# Recognition of a Flavodoxin-like Protein by a Nanobody

A binder at this site had to satisfy two kinds of chemistry at once: a helix displaying aromatic side chains beside positive charges, and neighbouring loops rich in hydrogen-bonding groups. The target was a flavodoxin-like domain-containing protein from unclassified Clostridia. All structures and effects described here came from a structural model and remain unverified predictions.

Target sequence: MKILIAYYSKTGNTQFVAEKLAEELSKENTVEVKKIELKKPLGIFKGSWEAIRGKEPEILDLGISPADYDMVCIGCPIWAFNPHPAFNSIVSQCGSLSGIKTAVFATHGGQKKNALGKMVERVKDKGAEKVLYADFMVEDKEKTARKIESFAINLLSGF

Starting nanobody: QVQLVESGGGSVQAGGSLRLSCVASGDLSGYNFRGWFRQAPGKEREGVAALTTSSGTPYYADSVKGRFTVSLDNAKNTVYLQMNSLKPEDTALYYCAAIRILGYGDGEVVLSYYWGQGTQVTVSA

Predicted starting complex, target first:
Amino acid sequence: MKILIAYYSKTGNTQFVAEKLAEELSKENTVEVKKIELKKPLGIFKGSWEAIRGKEPEILDLGISPADYDMVCIGCPIWAFNPHPAFNSIVSQCGSLSGIKTAVFATHGGQKKNALGKMVERVKDKGAEKVLYADFMVEDKEKTARKIESFAINLLSGF
Amino acid sequence: QVQLVESGGGSVQAGGSLRLSCVASGDLSGYNFRGWFRQAPGKEREGVAALTTSSGTPYYADSVKGRFTVSLDNAKNTVYLQMNSLKPEDTALYYCAAIRILGYGDGEVVLSYYWGQGTQVTVSA
């Protein structure tokens, strides 16, 4: 399969998950990894408010079409019990996900509530049907790496 | 034991004004946001306005910008919501919140909330 992993990461935990996931999937697949950047940084207060409100901040050129891939995985950190606002922008700009195996993933500090549910709904609104998902607390990298390996297995067999 | 008590709700006609108050008591150390949320019948609770306790920087929902003003009186430990030019769409149960917003190393943001019990605002056409 041709697989896209697109993600936002502020300081590295989501990047670690995305890169490890790409490593696992690359064993038998072609994997492209795209780190998404905001045009302007969001501070913790403004960014938390924007996460609460479901805003879509301006991102640098996405430069992808989901139709070029068999699978798209989209990841972000959790801010204020919501996906980081950059996730909303990625999904808004990616175009139709109809007919494309779609997954979402998030990193968090122990509080996620329904953030993954909100992520799933956003990709379904773009046409995704069955959406696989996972969340990660990146405090123990060996434990996290094992959970990423399990997620990779599910992505290859669970659609 | 933190308590938040809202007051100032009521019924008004469209175009009217109300001022909500939220008096906080107890230890709010580390609770660096104060805000107002609302929940209309059949809808999820939504953020309306908030401010930082240190700088007073305000944030607003797009639907209330220019009509609502959030403010904080630190001496009285009271947050206010001045609501002008009220519309029927503003009808909701309004909740005060005290919010701890923490940054973590990868930008995962964790919240802790204290909530008031709410005050009803009803706007007639």

Residues are numbered sequentially along each chain, without an antibody numbering scheme. The nanobody's CDR1 and CDR2 met the target helix around Phe45 and Trp49, its framework formed salt bridges with target Arg53 and Lys55, and CDR3 reached across the loops. Each mutant was made from, and compared with, the best nanobody so far, called the working design.

## Tyr59 to Ser and Gly105 to Tyr

Tyr59 in CDR2 lay against target Phe45, Lys46 and Trp49, while Gly105 in CDR3 grazed target Thr11. Predicted affinity decreased sharply, and no reliable pose emerged. Removing a ring or crowding a glycine site could each have been responsible.

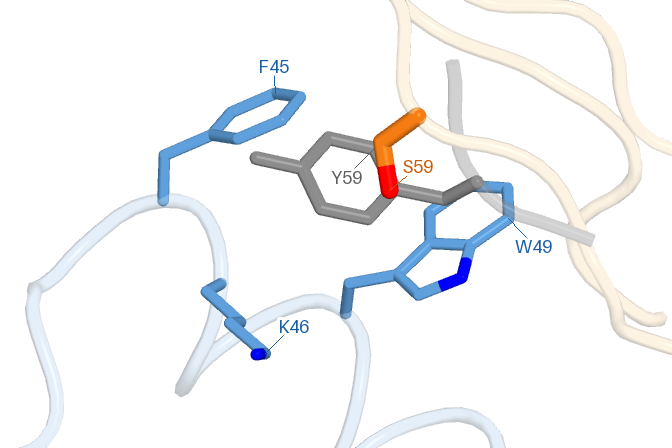
Tyr59 to Ser beside target Phe45, Lys46 and Trp49, with the old side chain gray, the new one orange and target residues blue. Each close-up shows one of several predicted models, with close polar atoms joined by dashes; the text follows the consensus of the predictions, so the two can differ.

## Asn32 to Trp

Asn32 in CDR1 rested on target Phe45. The model's call was that binding went down. Tryptophan touched the same residue and found no additional partner, so the contacts left the loss unexplained.

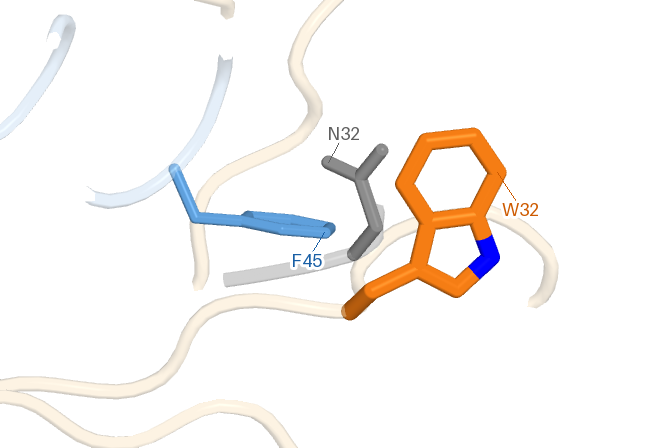
Asn32 to Trp beside target Phe45.

## Tyr59 to Phe and Gly105 to Ile

Tyr59 spanned target Phe45, Lys46 and Trp49, and Gly105 sat at the edge of target Thr11. The computed verdict was greatly reduced binding, with no dependable pose. Phenylalanine kept the ring, which cast suspicion on the missing hydroxyl or the added bulk at 105.

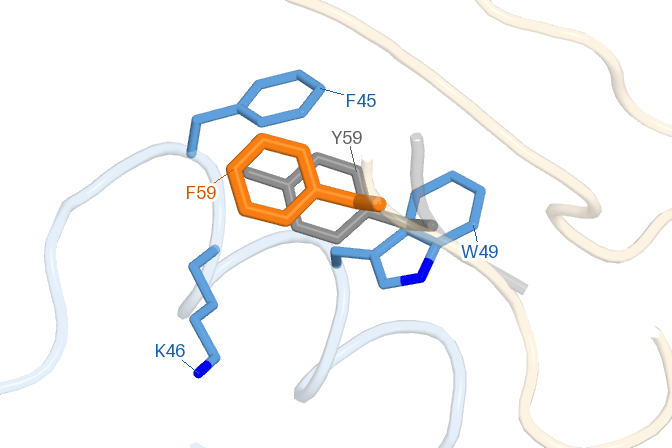
Tyr59 to Phe beside target Phe45, Lys46 and Trp49.

## Ile101 to Gln and Val110 to Lys

In CDR3, Ile101 contacted target Ile44, Phe45 and Ser48, and Val110 contacted target Gln111. Modelled affinity decreased. Gln101 lost Ser48, although Lys110 added target Gly109 and binder Tyr104 reached target Lys10. A polar amide may have suited the hydrophobic helix face poorly, but the lysine could also have contributed.

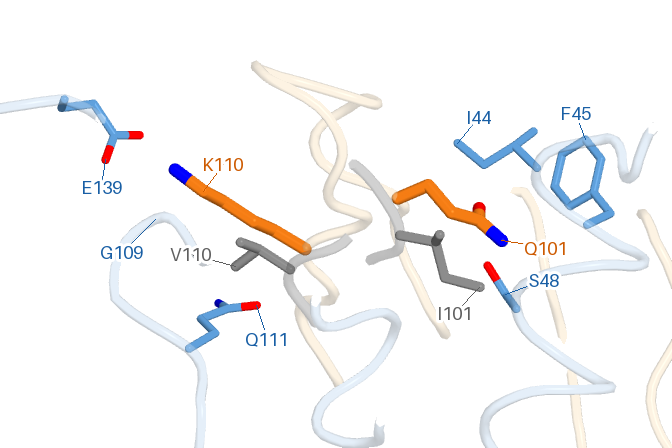
Ile101 to Gln and Val110 to Lys, with target Ile44, Phe45, Ser48, Gly109 and Gln111.

## Thr52 to Val

Thr52 in CDR2 leaned on target Phe45. Predicted binding went up, and this mutant became the working design. Valine kept the contact and nearly the same shape, with a methyl in place of the hydroxyl. That probably spared the cost of stripping water from a polar group beside an aromatic ring.

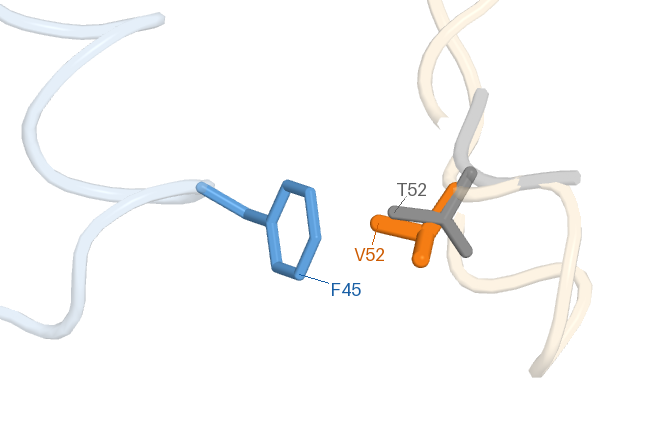
Thr52 to Val beside target Phe45.

## Tyr59 to Gln and Leu111 to Lys

Tyr59 covered target Phe45, Lys46 and Trp49. Leu111 in CDR3 touched target Ala80 and Phe81, and its backbone hydrogen-bonded to target Gln111. The verdict was a large predicted loss of binding. Gln59 retained only Trp49, and Lys111 made no stable contact. Binder Gly105 and Asp106 gained hydrogen bonds, but binder Glu108 left target Pro77 and Thr107. Packing losses in both loops probably outweighed the gains.

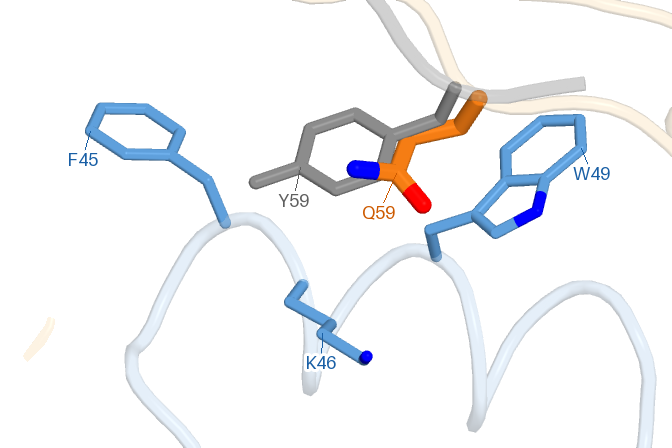
Tyr59 to Gln beside target Phe45, Lys46 and Trp49.

## Tyr59 to Arg

Here the tyrosine on target Phe45, Lys46 and Trp49 was replaced alone. Predicted affinity fell steeply, and the model could not place the nanobody with confidence. Arginine may have failed both by removing the ring and by bringing positive charge near Lys46.

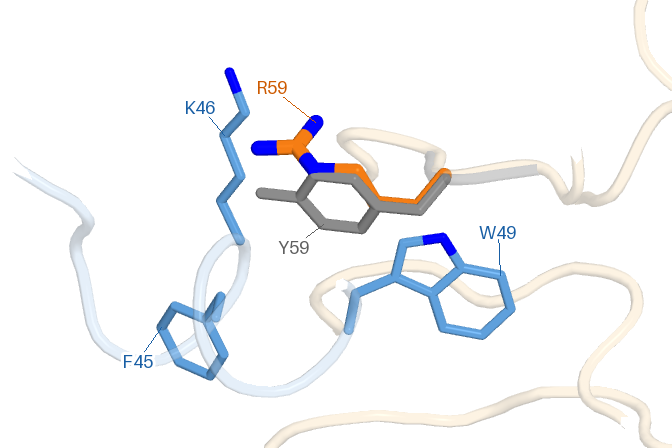
Tyr59 to Arg, laid onto the earlier design's pose, beside target Phe45, Lys46 and Trp49.

## Tyr59 to Asp and Tyr113 to Ile

Tyr59 contacted target Phe45, Lys46 and Trp49, while Tyr113 in CDR3 lay on target Phe81. Computed binding was far down, without a reliable pose. Any attraction between aspartate and Lys46 apparently could not compensate for removing two aromatic side chains.

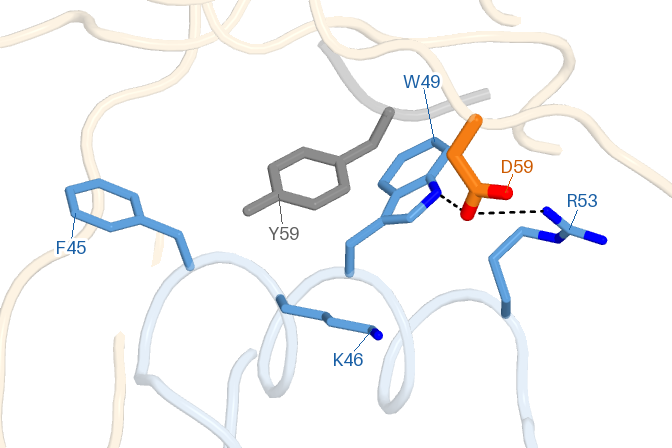
Tyr59 to Asp beside target Phe45, Lys46, Trp49 and Arg53.

## Phe33 to Tyr and Glu108 to Tyr

Phe33 in CDR1 sat against target Phe45 and Trp49. Glu108 in CDR3 hydrogen-bonded to target Asn13 and Thr107 and also touched Pro77, His108 and Val138. The model's verdict was much weaker binding, and the pose was uncertain. Losing the carboxylate's hydrogen bonds was a plausible cause, though the new hydroxyl at 33 could have shared the blame.

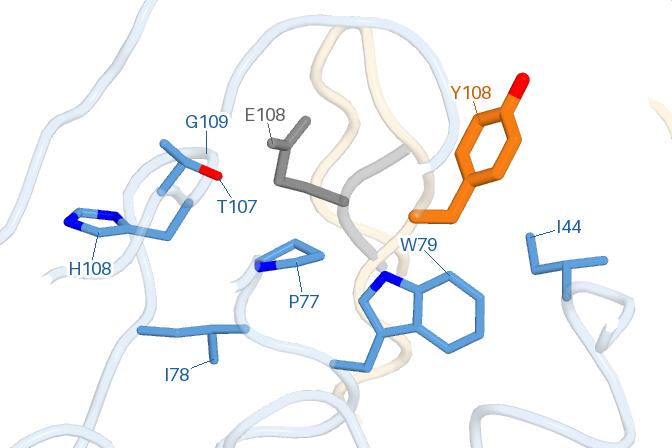
Glu108 to Tyr among target Pro77, Trp79, Thr107 and His108.

## Ile101 to Leu and Leu111 to Ala

In the working design, Ile101 touched target Ile44 and Phe45, while Leu111 touched target Ala80 and Phe81 and made a backbone hydrogen bond to target Gln111. Predicted affinity increased, and both substitutions were carried forward. Leu101 additionally reached target Ser48, Ala111 preserved all of leucine's partners, and binder Tyr104 met target Val138. Different branching may have fitted the helix better, and a methyl seemed sufficient at 111, but neither effect was isolated.

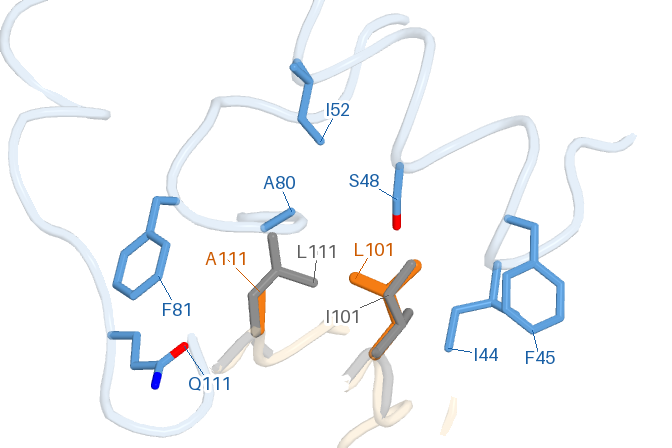
Ile101 to Leu and Leu111 to Ala, with target Ile44, Phe45, Ser48, Ala80, Phe81 and Gln111.

## Asn32 to Tyr and Ala111 to Ser

Asn32 contacted target Phe45, and Ala111 engaged target Ala80, Phe81 and Gln111. The prediction was that binding went down. Tyr32 stayed on Phe45, but Ser111 only brushed its partners and binder Tyr104 left target Val138. A hydroxyl may have been unwelcome against the nonpolar Ala80 and Phe81, although position 32 could also have mattered.

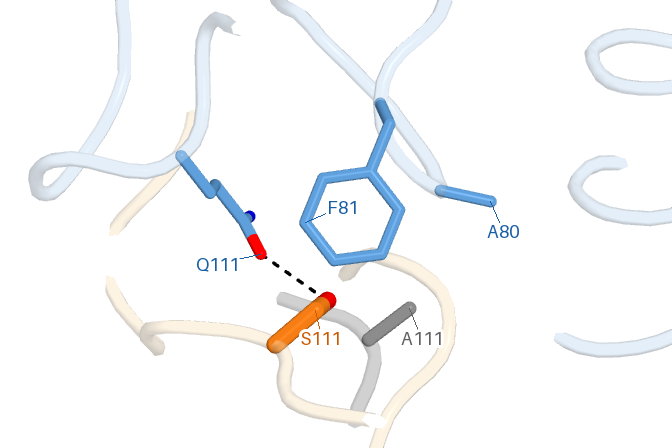
Ala111 to Ser beside target Ala80, Phe81 and Gln111.

## Asn32 to Ala and Ala111 to Gln

Again the starting points were Asn32 on target Phe45 and Ala111 against target Ala80, Phe81 and Gln111. The computed verdict was reduced binding. Ala32 kept its contact, while Gln111 of the binder traded alanine's interactions for a hydrogen bond to the Ala80 backbone. Binder Tyr113 bonded there too, but binder Tyr104 and Glu108 lost packing, and framework Glu44 approached the like-charged target Glu121. The new bonds probably did not repay these costs.

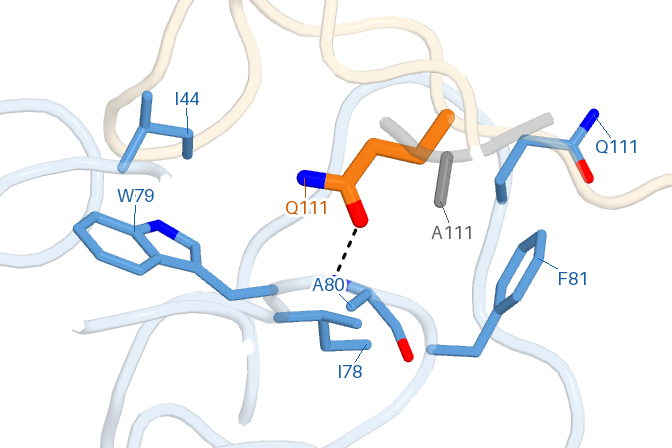
Ala111 to Gln beside target Trp79, Ala80, Phe81 and Gln111.

## Tyr59 to His and Gly107 to Asn

Tyr59 lay across target Phe45, Lys46 and Trp49, and Gly107 in CDR3 made backbone hydrogen bonds to target Thr11 and Trp79. Modelled affinity increased, and the pair entered the working design.

His59 kept a ring against Lys46 and Trp49 but gave up Phe45. Asn107 retained the Trp79 bond and hydrogen-bonded to target Ser9 and Thr14 and the backbone of Lys10 and Thr11, while nestling against Thr11, Asn13 and Pro77. Binder Tyr104 moved from target Val138 to Met137. An amide can both donate and accept hydrogen bonds, which likely suited this polar loop, though the gain could not be assigned to either substitution alone.

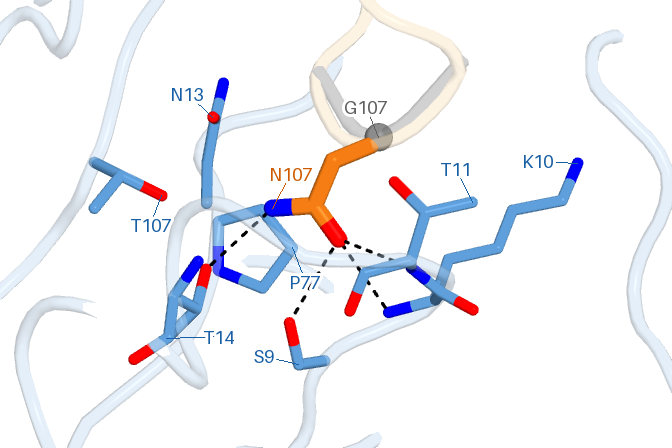
Gly107 to Asn among target Ser9, Lys10, Thr11, Asn13, Thr14 and Pro77.

## Phe33 to Tyr and Asn107 to Lys

Phe33 touched target Phe45 and Trp49, and Asn107 was bonded into the target loop from Ser9 to Thr14. The model called binding sharply down. Tyr33 lost Trp49, and Lys107 kept only the backbone bond to target Trp79. Lysine was probably too long to take the amide's place, but since glycine had been workable without that network, the charge or Tyr33 may have done further harm.

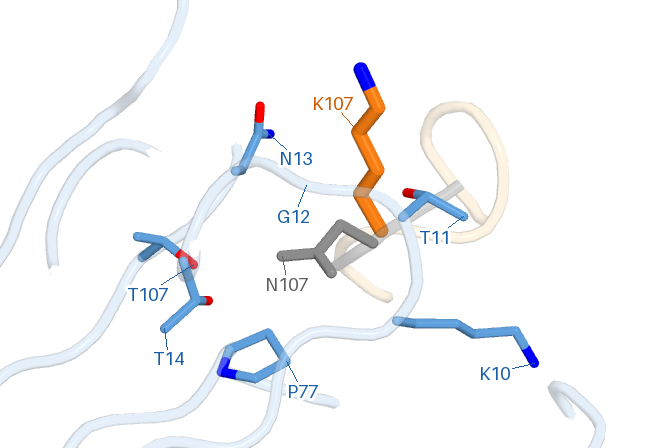
Asn107 to Lys among target Lys10, Thr11, Asn13, Thr14 and Pro77.

## His59 to Tyr and Ala111 to Glu

His59 contacted target Lys46 and Trp49, and Ala111 contacted target Ala80, Phe81 and Gln111. The predicted verdict was greatly reduced binding. Tyr59 regained target Phe45. Glu111 packed against Ala80 and Phe81 and bonded to their backbone, but lost target Gln111, while binder Asn107 lost its bonds to target Ser9 and Lys10. Because tyrosine had served earlier, the likelier cause was a carboxylate unsettling CDR3.

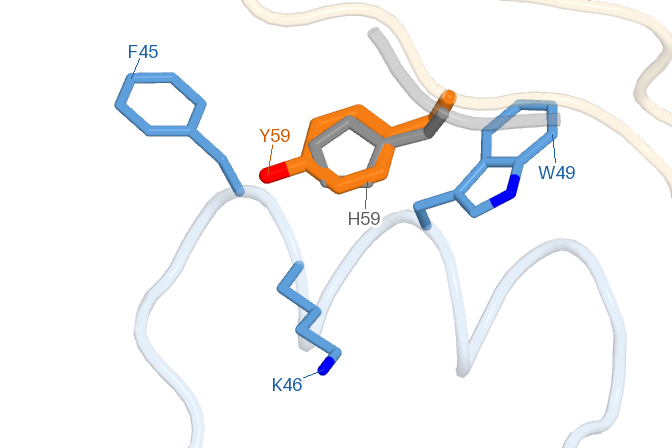
His59 to Tyr beside target Phe45, Lys46 and Trp49.

## Val110 to Tyr

Val110 rested against target Gly109 and Gln111. Computed affinity decreased. Tyrosine kept both partners and added a hydrogen bond to the Gly109 backbone, but binder Tyr104 lost target Met137 and binder Asp106 lost its backbone bond to target Thr11. The larger side chain apparently gained its bond at its neighbours' expense.

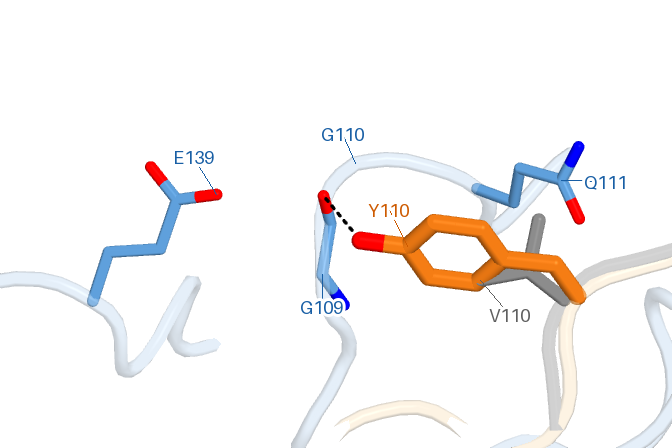
Val110 to Tyr beside target Gly109, Gly110, Gln111 and Glu139.

## Glu108 to Leu

Glu108 hydrogen-bonded to target Asn13 and Thr107 and packed against Pro77 and His108. Predicted binding was far down. The pose shifted, placing Leu108 against target Ile44, Ser48 and Trp79, with backbone bonds to Ile78 and Ala80, a role previously played by binder Val109. Binder Asp106 took over Asn107's bonds to target Ser9 and Lys10. This suggested that the glutamate had held CDR3 in register.

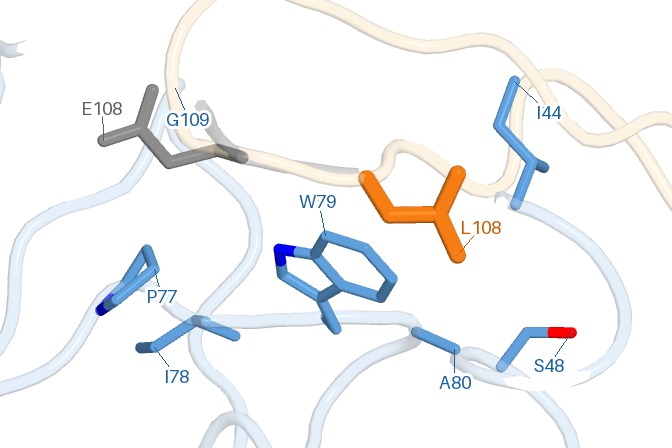
Glu108 to Leu among target Ile44, Ser48, Ile78, Trp79 and Ala80.

## Tyr104 to Phe and Asp106 to Ala

In CDR3, Tyr104 touched target Gly109 and Met137, and the Asp106 backbone bonded to target Thr11. The model's verdict was reduced binding. Phe104 exchanged Met137 for target Glu139, Ala106 only skimmed target Thr11 and Gly12, and binder Gly105 lost its own bond to Thr11. Removing either polar group may have loosened the loop.

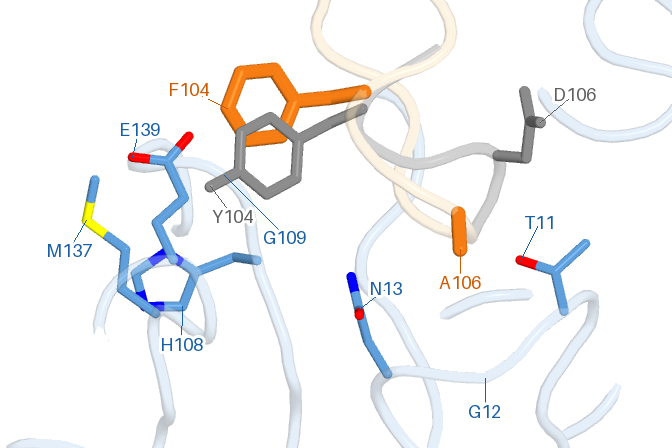
Tyr104 to Phe and Asp106 to Ala, with target Thr11, Gly12, Gly109, Met137 and Glu139.

## What the site favored

The best design carried Val52, His59, Leu101, Asn107 and Ala111. It was predicted to bind far better than the starting nanobody, with a confidently modelled interface.

Final nanobody: QVQLVESGGGSVQAGGSLRLSCVASGDLSGYNFRGWFRQAPGKEREGVAALVTSSGTPHYADSVKGRFTVSLDNAKNTVYLQMNSLKPEDTALYYCAAIRLLGYGDNEVVASYYWGQGTQVTVSA

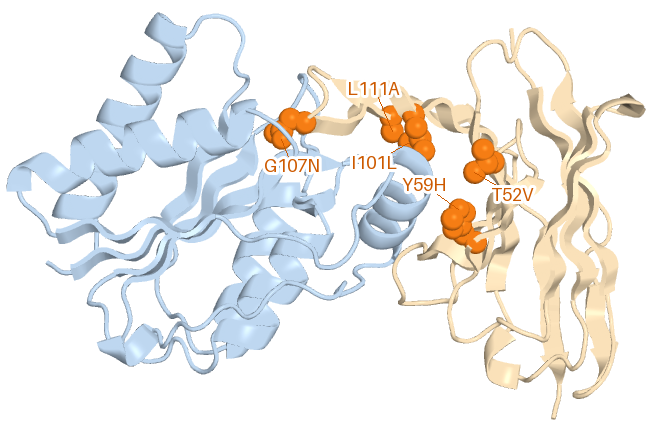
The final complex, with the target pale blue, the nanobody pale orange and side chains that differ from the start as orange spheres.

Against the target helix, the predictions favored nonpolar packing from binder Phe33, Val52 and Leu101, with histidine or tyrosine at 59 over target Lys46 and Trp49. Binder Glu46 and Asp62 supplied salt bridges to target Arg53 and Lys55, though neither was varied.

Against the target loops, they favored precisely placed polar groups: asparagine at binder position 107 for the segment from Ser9 to Thr14, and glutamate at 108 for target Asn13 and Thr107. Beside these, binder Val109 paired with the backbone of target Ile78 and Ala80, and binder Ala111 and Tyr113 covered target Phe81.

The clearest things to avoid, each tested alone, were tryptophan at binder position 32, arginine at 59, leucine at 108 and tyrosine at 110. Paired substitutions also argued, less directly, against tyrosine at 33, bulk at 105, lysine at 107 and polar or charged side chains at 111. Throughout, the predictions favored new contacts that left the existing CDR3 network largely intact.